A tyrosine lies midway along the stretch of strand that the target, an ABM domain-containing protein from a Candidatus Lokiarchaeota archaeon, presents beside one of its helices. The starting design, an 82-residue minibinder, pairs its fourth strand with this strand and lays its first helix against the target helix. All structures and mutation effects described here come from computation, not experiment.

Target sequence: MVYIVIESIVPHDKAAESGKKWLEVTKKFPPDRSISKRIFVAIRPSSRGMISLGVWEVKDGKEKAALIRMNESMLMFTEIPGYKYSIKTFLSSVEAMGIIGLKPPED

Starting binder sequence: ESAREIAKEIADHSIEKLKEKGYEVVERTETTTTTNKRETGTVAILFKDPDGNTLNIVVEADEDGSDITIKASGSAAIEESQ

The predicted pose of the binder on its target:
């Protein structure tokens, strides 16, 4: 099981435009639970711009499909000047610790 | 399918979609780096839109596809003074 983490930043004077774009992107790329599940999306206003952080849990065997779909959706934001994003894959703590024969701490 | 092949596929898909939006590919670079017997494949693409704004996309993947990163950043065109 893999997580995909998307981080973005947009200049403050483009924040409203990016919000409207997000609605447009969601219509074109609606949630697809056969591939992934959105865990959360969080927004932080900062001195550098509006920062967003999104985390998705990806179904086993769907990692490439999820990356391609998510990157295609994020490409729609690049027409907004100054928009930046990154997409990264993460192992779960159970999977990462399991590689070295350990278990993560209990909650 | 190797991580370099996955990175190339993502990069090629990005090029296709951005060309549909009027971007041109200015430069495409593929590199392979080996550190501690692990390979990392990188595809870096520089785009320019019709207004001269740039967009840089970098896709990195390790040899087994367990660590994939896509980064995109744009810059405004160089402004001419009046």
């Amino acid at each position: 099981m893999v997580y995909i983490v998307i981080e973005s930043i947009v200049p403050h004077d483009k924040a409203a435009e990016s919000g409207k774009k997000w609605l447009e992107v969601t219509k074109k790329f609606p949630p697809d639970r056969s591939i992934s599940k959105r865990i959360f999306v969080a927004i932080r206003p900062s001195s550098r711009g509006m920062i967003s952080l999104g985390v998705w849990e990806v179904k086993d065997g769907k990692e490439k499909a999820a990356l391609i779909r998510m990157n295609e959706s994020m490409l729609m934001f690049t027409e907004i000047p100054g928009y930046k994003y990154s997409i990264k894959t993460f192992l779960s703590s159970v999977e990462a610790m399991g590689i070295i024969g350990l278990k993560p701490p209990e909650d | 399918e190797s991580a370099r092949e996955i990175a190339k596929e993502i990069a090629d898909h990005s090029i296709e979609k951005l060309k549909e939006k009027g971007y041109e590919v200015v430069e495409r670079t593929e590199t392979t780096t080996t550190t501690n017997k692990r390979e990392t494949g990188t595809v870096a693409i520089l785009f320019k839109d019709p207004d001269g704004n740039t967009l840089n996309i970098v896709v990195e993947a390790d040899e087994d596809g367990s660590d994939i990163t896509i980064k995109a950043s744009g810059s405004a065109a160089i402004e001419e003074s009046q």

Each mutant is made from the baseline, the best design so far, and compared with it. Mutations are always in the binder.

## Mutant 1: H13Y and L18F

If H13Y and L18F are tested together, the mutant should come out far behind the starting design. Both positions are in helix 1, where H13 rests against target I68 and E72 and hydrogen-bonds to E72, and L18 contacts target L75. The mutant has no reliable bound structure. The larger rings may fit poorly between the helices, but their effects cannot be separated, and neither is kept.

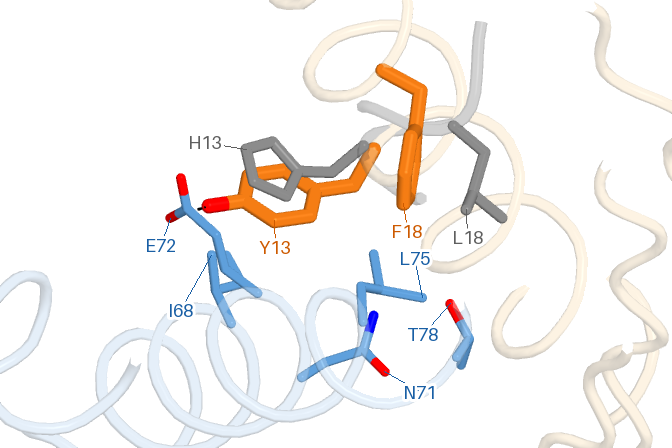
H13Y and L18F, with old side chains in gray, new ones in orange, and target I68, N71, E72, L75 and T78 in blue. Dashes in these pictures mark polar contacts in a single prediction; some don't hold up in repeat predictions, and the text doesn't count them.

## Mutant 2: L55V and I70D

The L55V/I70D mutant should bind the target far less avidly than the baseline. Before mutation, L55 in strand 3 touches target T78, while I70 in strand 4 lies against target N71 and I87 and pairs with the I87 backbone. The mutant cannot be placed on the target with confidence and is discarded. Burying a carboxylate in place of isoleucine is a plausible cause, although shortening L55 may contribute.

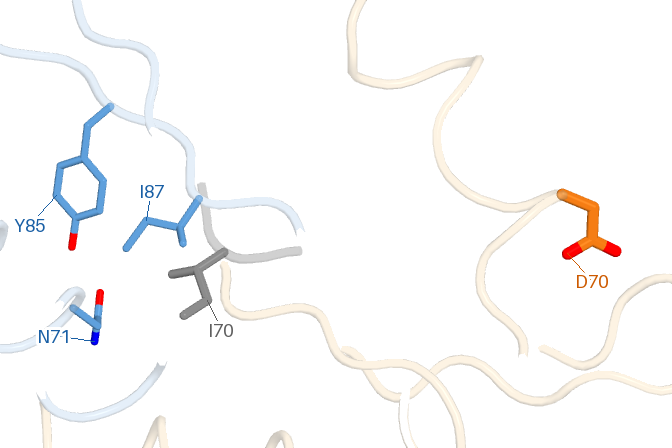
I70D, superimposed on the baseline pose, with target N71, Y85 and I87.

## Mutant 3: I70L and K71P

The pair I70L and K71P is predicted to underperform the baseline by a wide margin. In strand 4, K71 only grazes target Y85, S86 and K88, but it adjoins the backbone pairing of I70 with target I87. No dependable complex emerges, and the baseline stands. Proline lacks an amide hydrogen and may distort the strand; the effect of leucine alone is unknown.

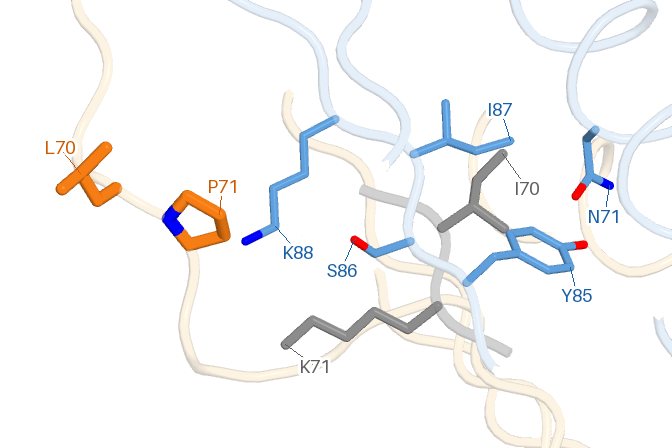
I70L and K71P, superimposed on the baseline pose, with target N71, Y85, S86, I87 and K88.

## Mutant 4: Y23F and A72D

Applied to the baseline, Y23F with A72D is expected to disfavor binding. Loop residue Y23 loses its hydrogen bond to the backbone of target T78, and position 72 in strand 4 loses both packing and backbone pairing with target Y85. The binder shifts: its I68 parts from target L67 and T89, while new contacts form, including a salt bridge from K21 to target E79. A charge beside Y85 may drive the shift, though the missing hydroxyl could also matter. Both mutations are dropped.

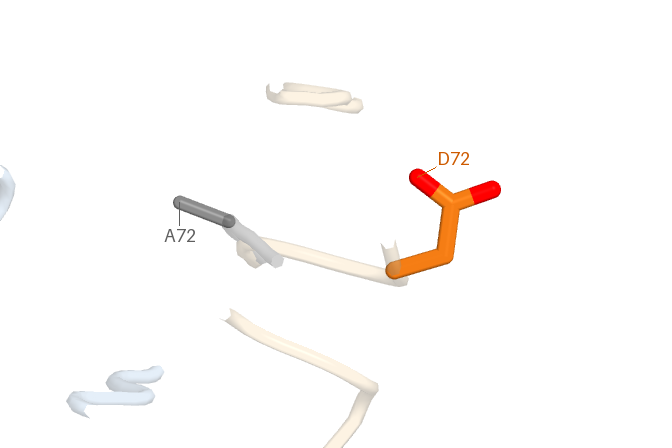
A72D, with the old binder laid onto the new pose and no target residue near enough to draw.

## Mutant 5: I68V

For I68V, the computed affinity is an improvement over the baseline. In strand 4, valine keeps the packing against target L67 and the backbone hydrogen bonding to target T89 that isoleucine makes, so the contacts do not explain the gain. A smaller side chain that is still β-branched, and thus suited to a strand, may simply fit more easily. I68V enters the baseline.

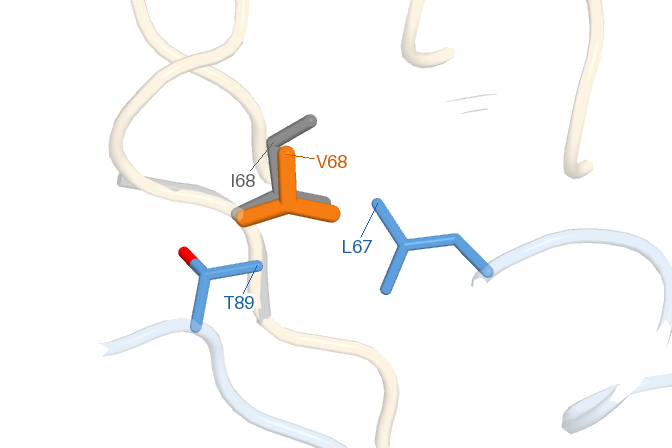
I68V with target L67 and T89.

## Mutant 6: K21M and G74A

Predicted affinity following K21M and G74A turns out higher. In helix 1, position 21 trades a hydrogen bond to the backbone of target L75 for packing against target E79. In strand 4, where glycine only brushes target Y83, alanine contacts target T78 and pairs with the backbones of target G82 and Y83. Binder Y23 regains its starting hydrogen bond to T78, and H13 loses its hydrogen bond to target E72.

Alanine is less flexible than glycine and may help extend the strand pairing, but neither mutation is tested alone. Both are carried forward.

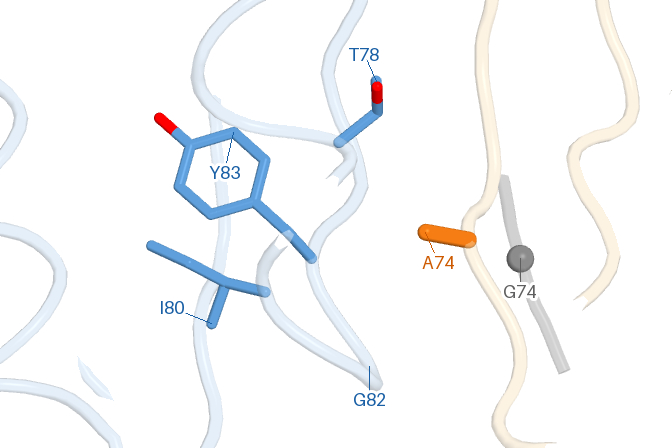
G74A with target T78, I80, G82 and Y83.

## Mutant 7: V68F and K71H

A design carrying V68F and K71H should come out behind the baseline. F68 retains the contacts of valine and adds packing against target T89. H71 touches target S86, as lysine now does, and removes a positive charge near target K88. These apparently helpful changes do not account for the decline, though the phenyl ring may be too bulky for the site. Neither mutation is retained.

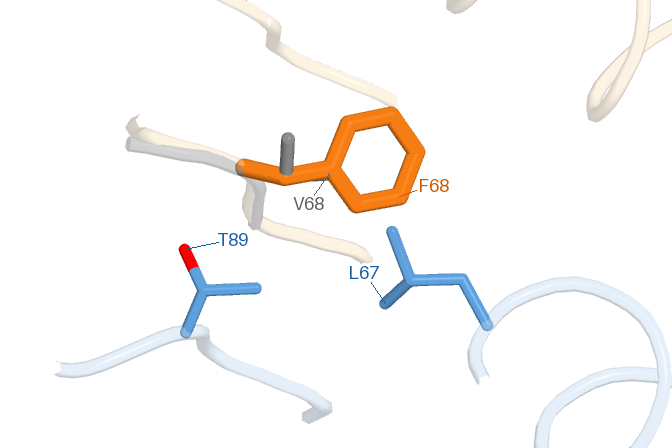
V68F with target L67 and T89.

## Mutant 8: S66P and V68L

The S66P/V68L mutant is expected to bind less avidly than the baseline. In strand 4, P66 preserves the backbone hydrogen bond to target T89 and reaches target L91, while L68 keeps the contacts with target L67 and T89. The cost may therefore lie in strand geometry, through either the proline or the loss of β-branching. The baseline is unchanged.

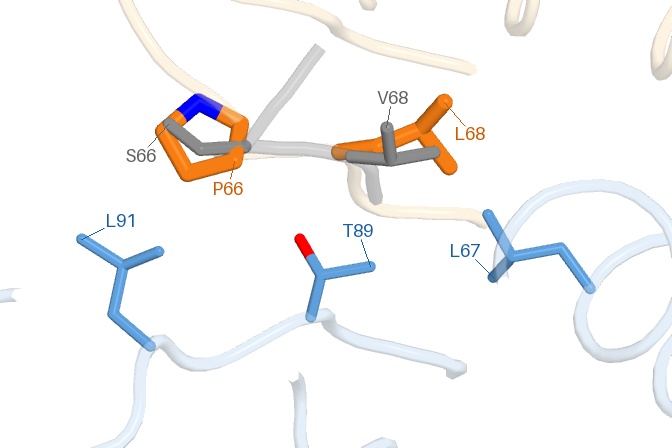
S66P and V68L with target L67, T89 and L91.

## Mutant 9: S73E

The single mutation S73E is predicted to match the baseline. Serine and glutamate both lie against target K84 from strand 4, and no salt bridge appears in this model despite the opposite charges. The position seems to tolerate a longer, acidic side chain without benefiting from it. S73 stays.

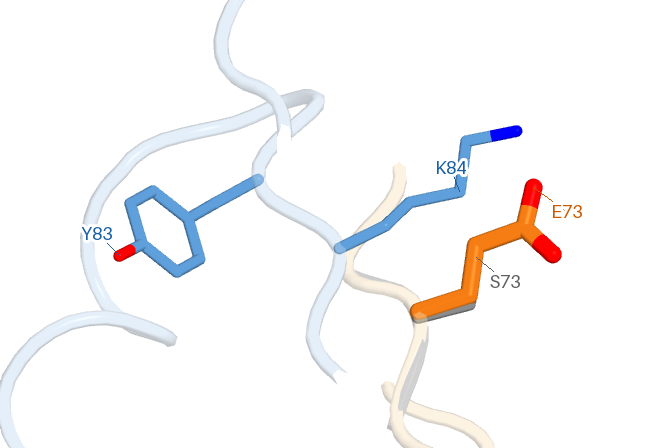
S73E with target Y83 and K84.

## Mutant 10: V68Q

Introduced into the baseline, V68Q strongly disfavors binding in the model. Glutamine still touches target L67 and keeps the backbone hydrogen bonding to target T89. The likely difference is chemical: a polar amide set against leucine gives up water without finding an equivalent partner. This single mutation shows how much the side chain at position 68 can matter even when its contacts persist. Valine is retained.

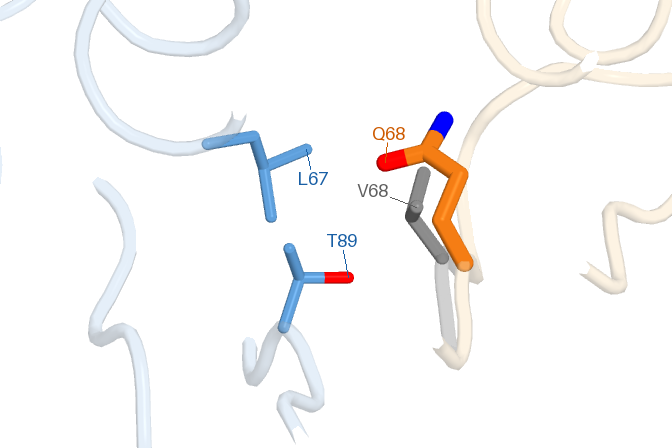
V68Q with target L67 and T89.

## Mutant 11: L55T and A72L

For L55T with A72L, the modelled affinity shows a steep decline from the baseline. L72 keeps its packing and pairing with target Y85 and extends to target T78, while binder T55 and A74 lose contact with T78. New packing of M21 on target L75 and of Y23 on T78 does not compensate. Leucine may crowd its neighbors away, or threonine may be too short and polar to replace L55. Both mutations are discarded.

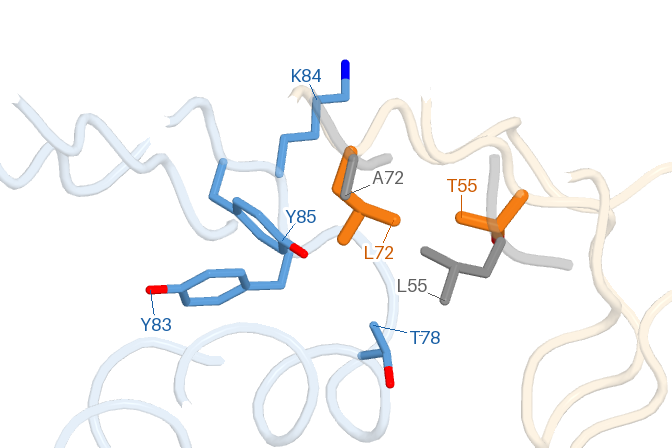
L55T and A72L with target T78, Y83, K84 and Y85.

## Mutant 12: A74V and A76F

Computed affinity following A74V and A76F turns out lower. V74 keeps the contacts of alanine with target T78, G82 and Y83 and adds target P81. In the adjoining loop, F76 also rests on P81, which A76 scarcely reaches. The added packing brings no net benefit, and the contacts leave the loss unexplained. Both alanines remain.

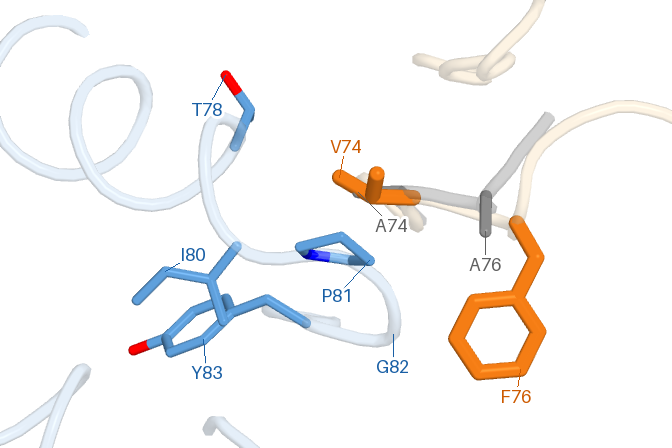
A74V and A76F with target T78, I80, P81, G82 and Y83.

## Mutant 13: H13V and A72I

If H13V and A72I are combined, the result should fall far behind the baseline. There, H13 lies against target I68 and E72, and A72 sits against target Y85. The mutant yields no trustworthy bound arrangement and is set aside. Crowding at position 72 would agree with the aspartate and leucine mutants, but each case includes a second mutation, and V13 may be too short to reach the target helix.

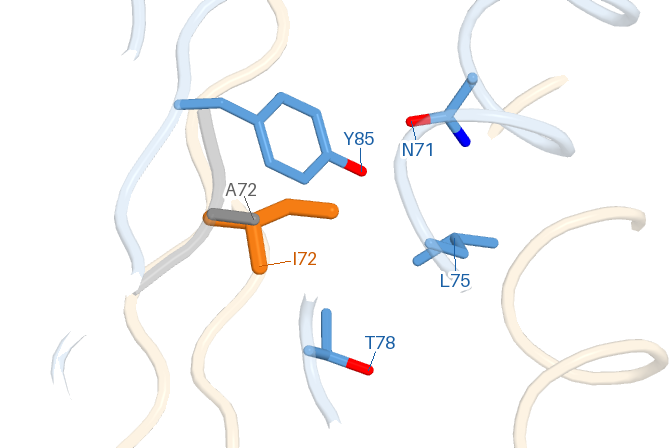
A72I with target N71, L75, T78 and Y85.

## Mutant 14: I6L

The I6L mutant should bind the target about as well as the baseline does. In helix 1, I6 makes no persistent target contact, whereas leucine reaches target K64. Contact with a flexible lysine at the edge of the site probably contributes little. The mutation is not adopted.

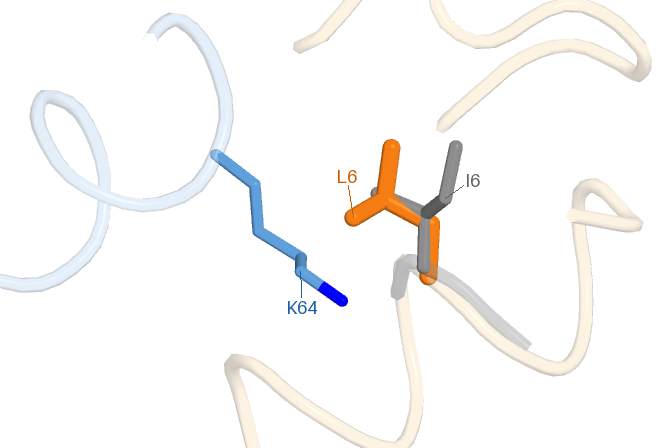
I6L with target K64.

## Mutant 15: D62L and D67A

The pair D62L and D67A is predicted to outperform the baseline. Position 62 in strand 3 has no stable target contact before or after, and position 67 in strand 4 only skims target T89 in either form. Binder S66 loses its backbone hydrogen bond to T89, so direct contacts do not explain the gain. Replacing the aspartates, which are poor strand formers, may stabilize the binder's sheet or reduce local charge repulsion. Both mutations join the baseline.

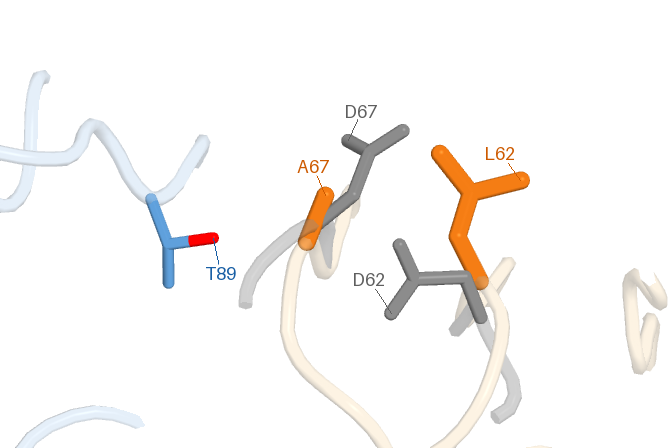
D62L and D67A with target T89.

## Mutant 16: Y23F and I70Y

Applied together, Y23F and I70Y are expected to disfavor binding severely. Phenylalanine lacks the hydroxyl with which Y23 bonds to the backbone of target T78, and tyrosine puts a large ring where I70 fits against target N71 and I87. No credible pose results, and both are rejected. Y23F also occurs in mutant 4, with a smaller loss, which hints at crowding by Y70, although the backgrounds differ.

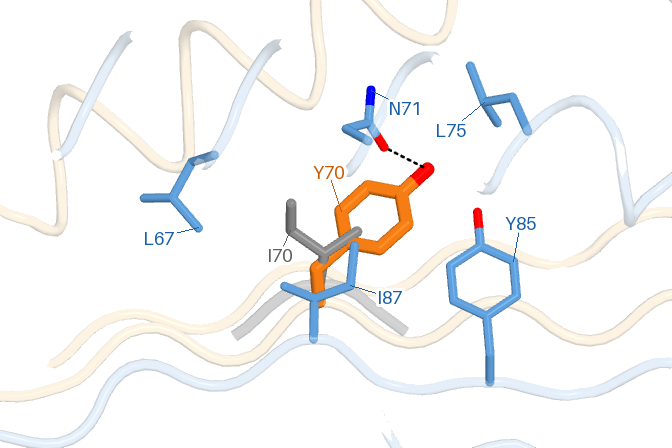
I70Y with target L67, N71, L75, Y85 and I87.

## Mutant 17: V68Q and S73L

For V68Q with S73L, the predicted affinity is a large decline from the baseline. The mutations alter the side chains facing target L67 and K84, respectively, and the binder's placement becomes too uncertain to assign contacts. V68Q alone is strongly unfavorable in mutant 10 and may suffice to explain this result. The effect of S73L remains open, and neither is kept.

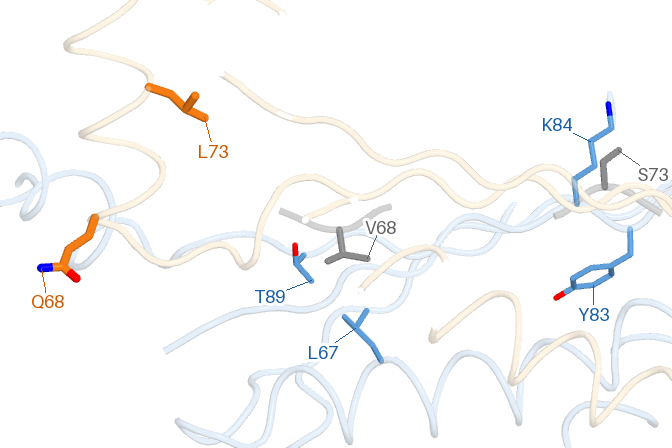
V68Q and S73L, superimposed on the baseline pose, with target L67, Y83, K84 and T89.

## Mutant 18: S73E

Modelled affinity following S73E, now alongside D62L and D67A, turns out essentially unchanged. Glutamate keeps the contact that serine makes with target K84 and this time forms a salt bridge with it. Surface ion pairs often gain little because water already solvates both charges, which may apply here. The baseline keeps serine.

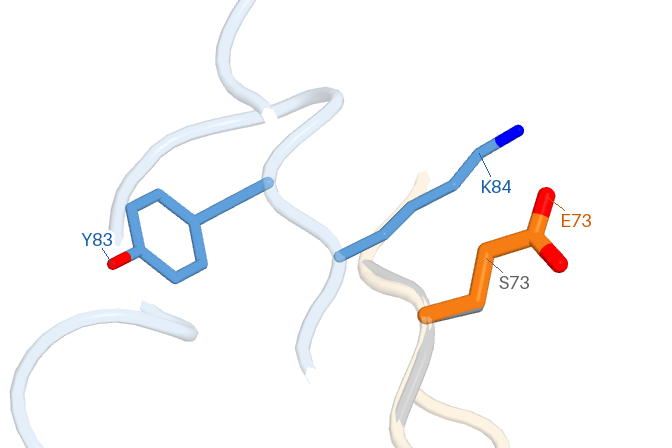
S73E with target Y83 and K84.

## Final design

The best design carries K21M, D62L, D67A, I68V and G74A. It is predicted to bind far better than the starting design, and its interface is modelled with confidence.

Final binder sequence: ESAREIAKEIADHSIEKLKEMGYEVVERTETTTTTNKRETGTVAILFKDPDGNTLNIVVEALEDGSAVTIKASASAAIEESQ

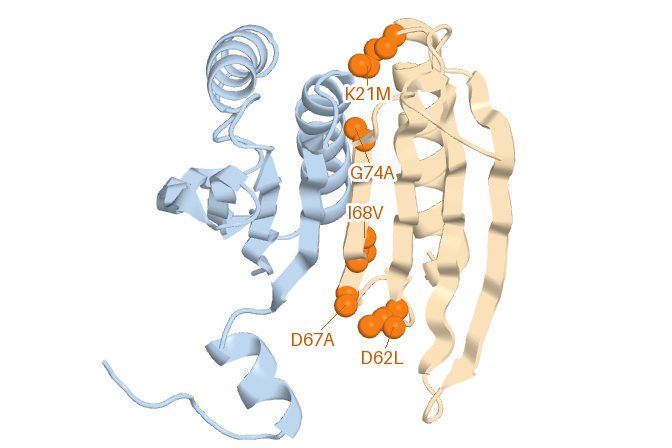
The final complex, with the target in pale blue, the binder in pale orange and side chains that differ from the start as orange spheres.

## What the target favors

The predictions favor a binder strand whose positions 68, 70, 72 and 74 pair with the target backbone between T89 and G82, using compact nonpolar side chains. Valine is the best residue tried at 68, against target L67, and this preference has the most direct support. Paired mutations suggest isoleucine at 70, against target N71 and I87, alanine at 72, against target Y85, and alanine at 74, against target T78.

Along the target helix, the favored design sets nonpolar I10, L18 and L55 against L67, L75 and T78, respectively, with H13 on target I68 and E72 and M21 on target E79. Binder E1 and E9 complement the charge of target K64, and K17 that of E72, while S14 and Y23 hydrogen-bond to target N71 and the T78 backbone. Most of these positions are not tested individually. Jointly replacing the aspartates at binder positions 62 and 67 is also favored, despite their minimal contact.

The predictions argue against polar or bulky residues on the packed face of the pairing strand, and against proline within it. Additional contacts with target K64, P81 or K84 bring no predicted gain in these mutants, so a close fit along the strand appears to matter more than extra contact at the rim.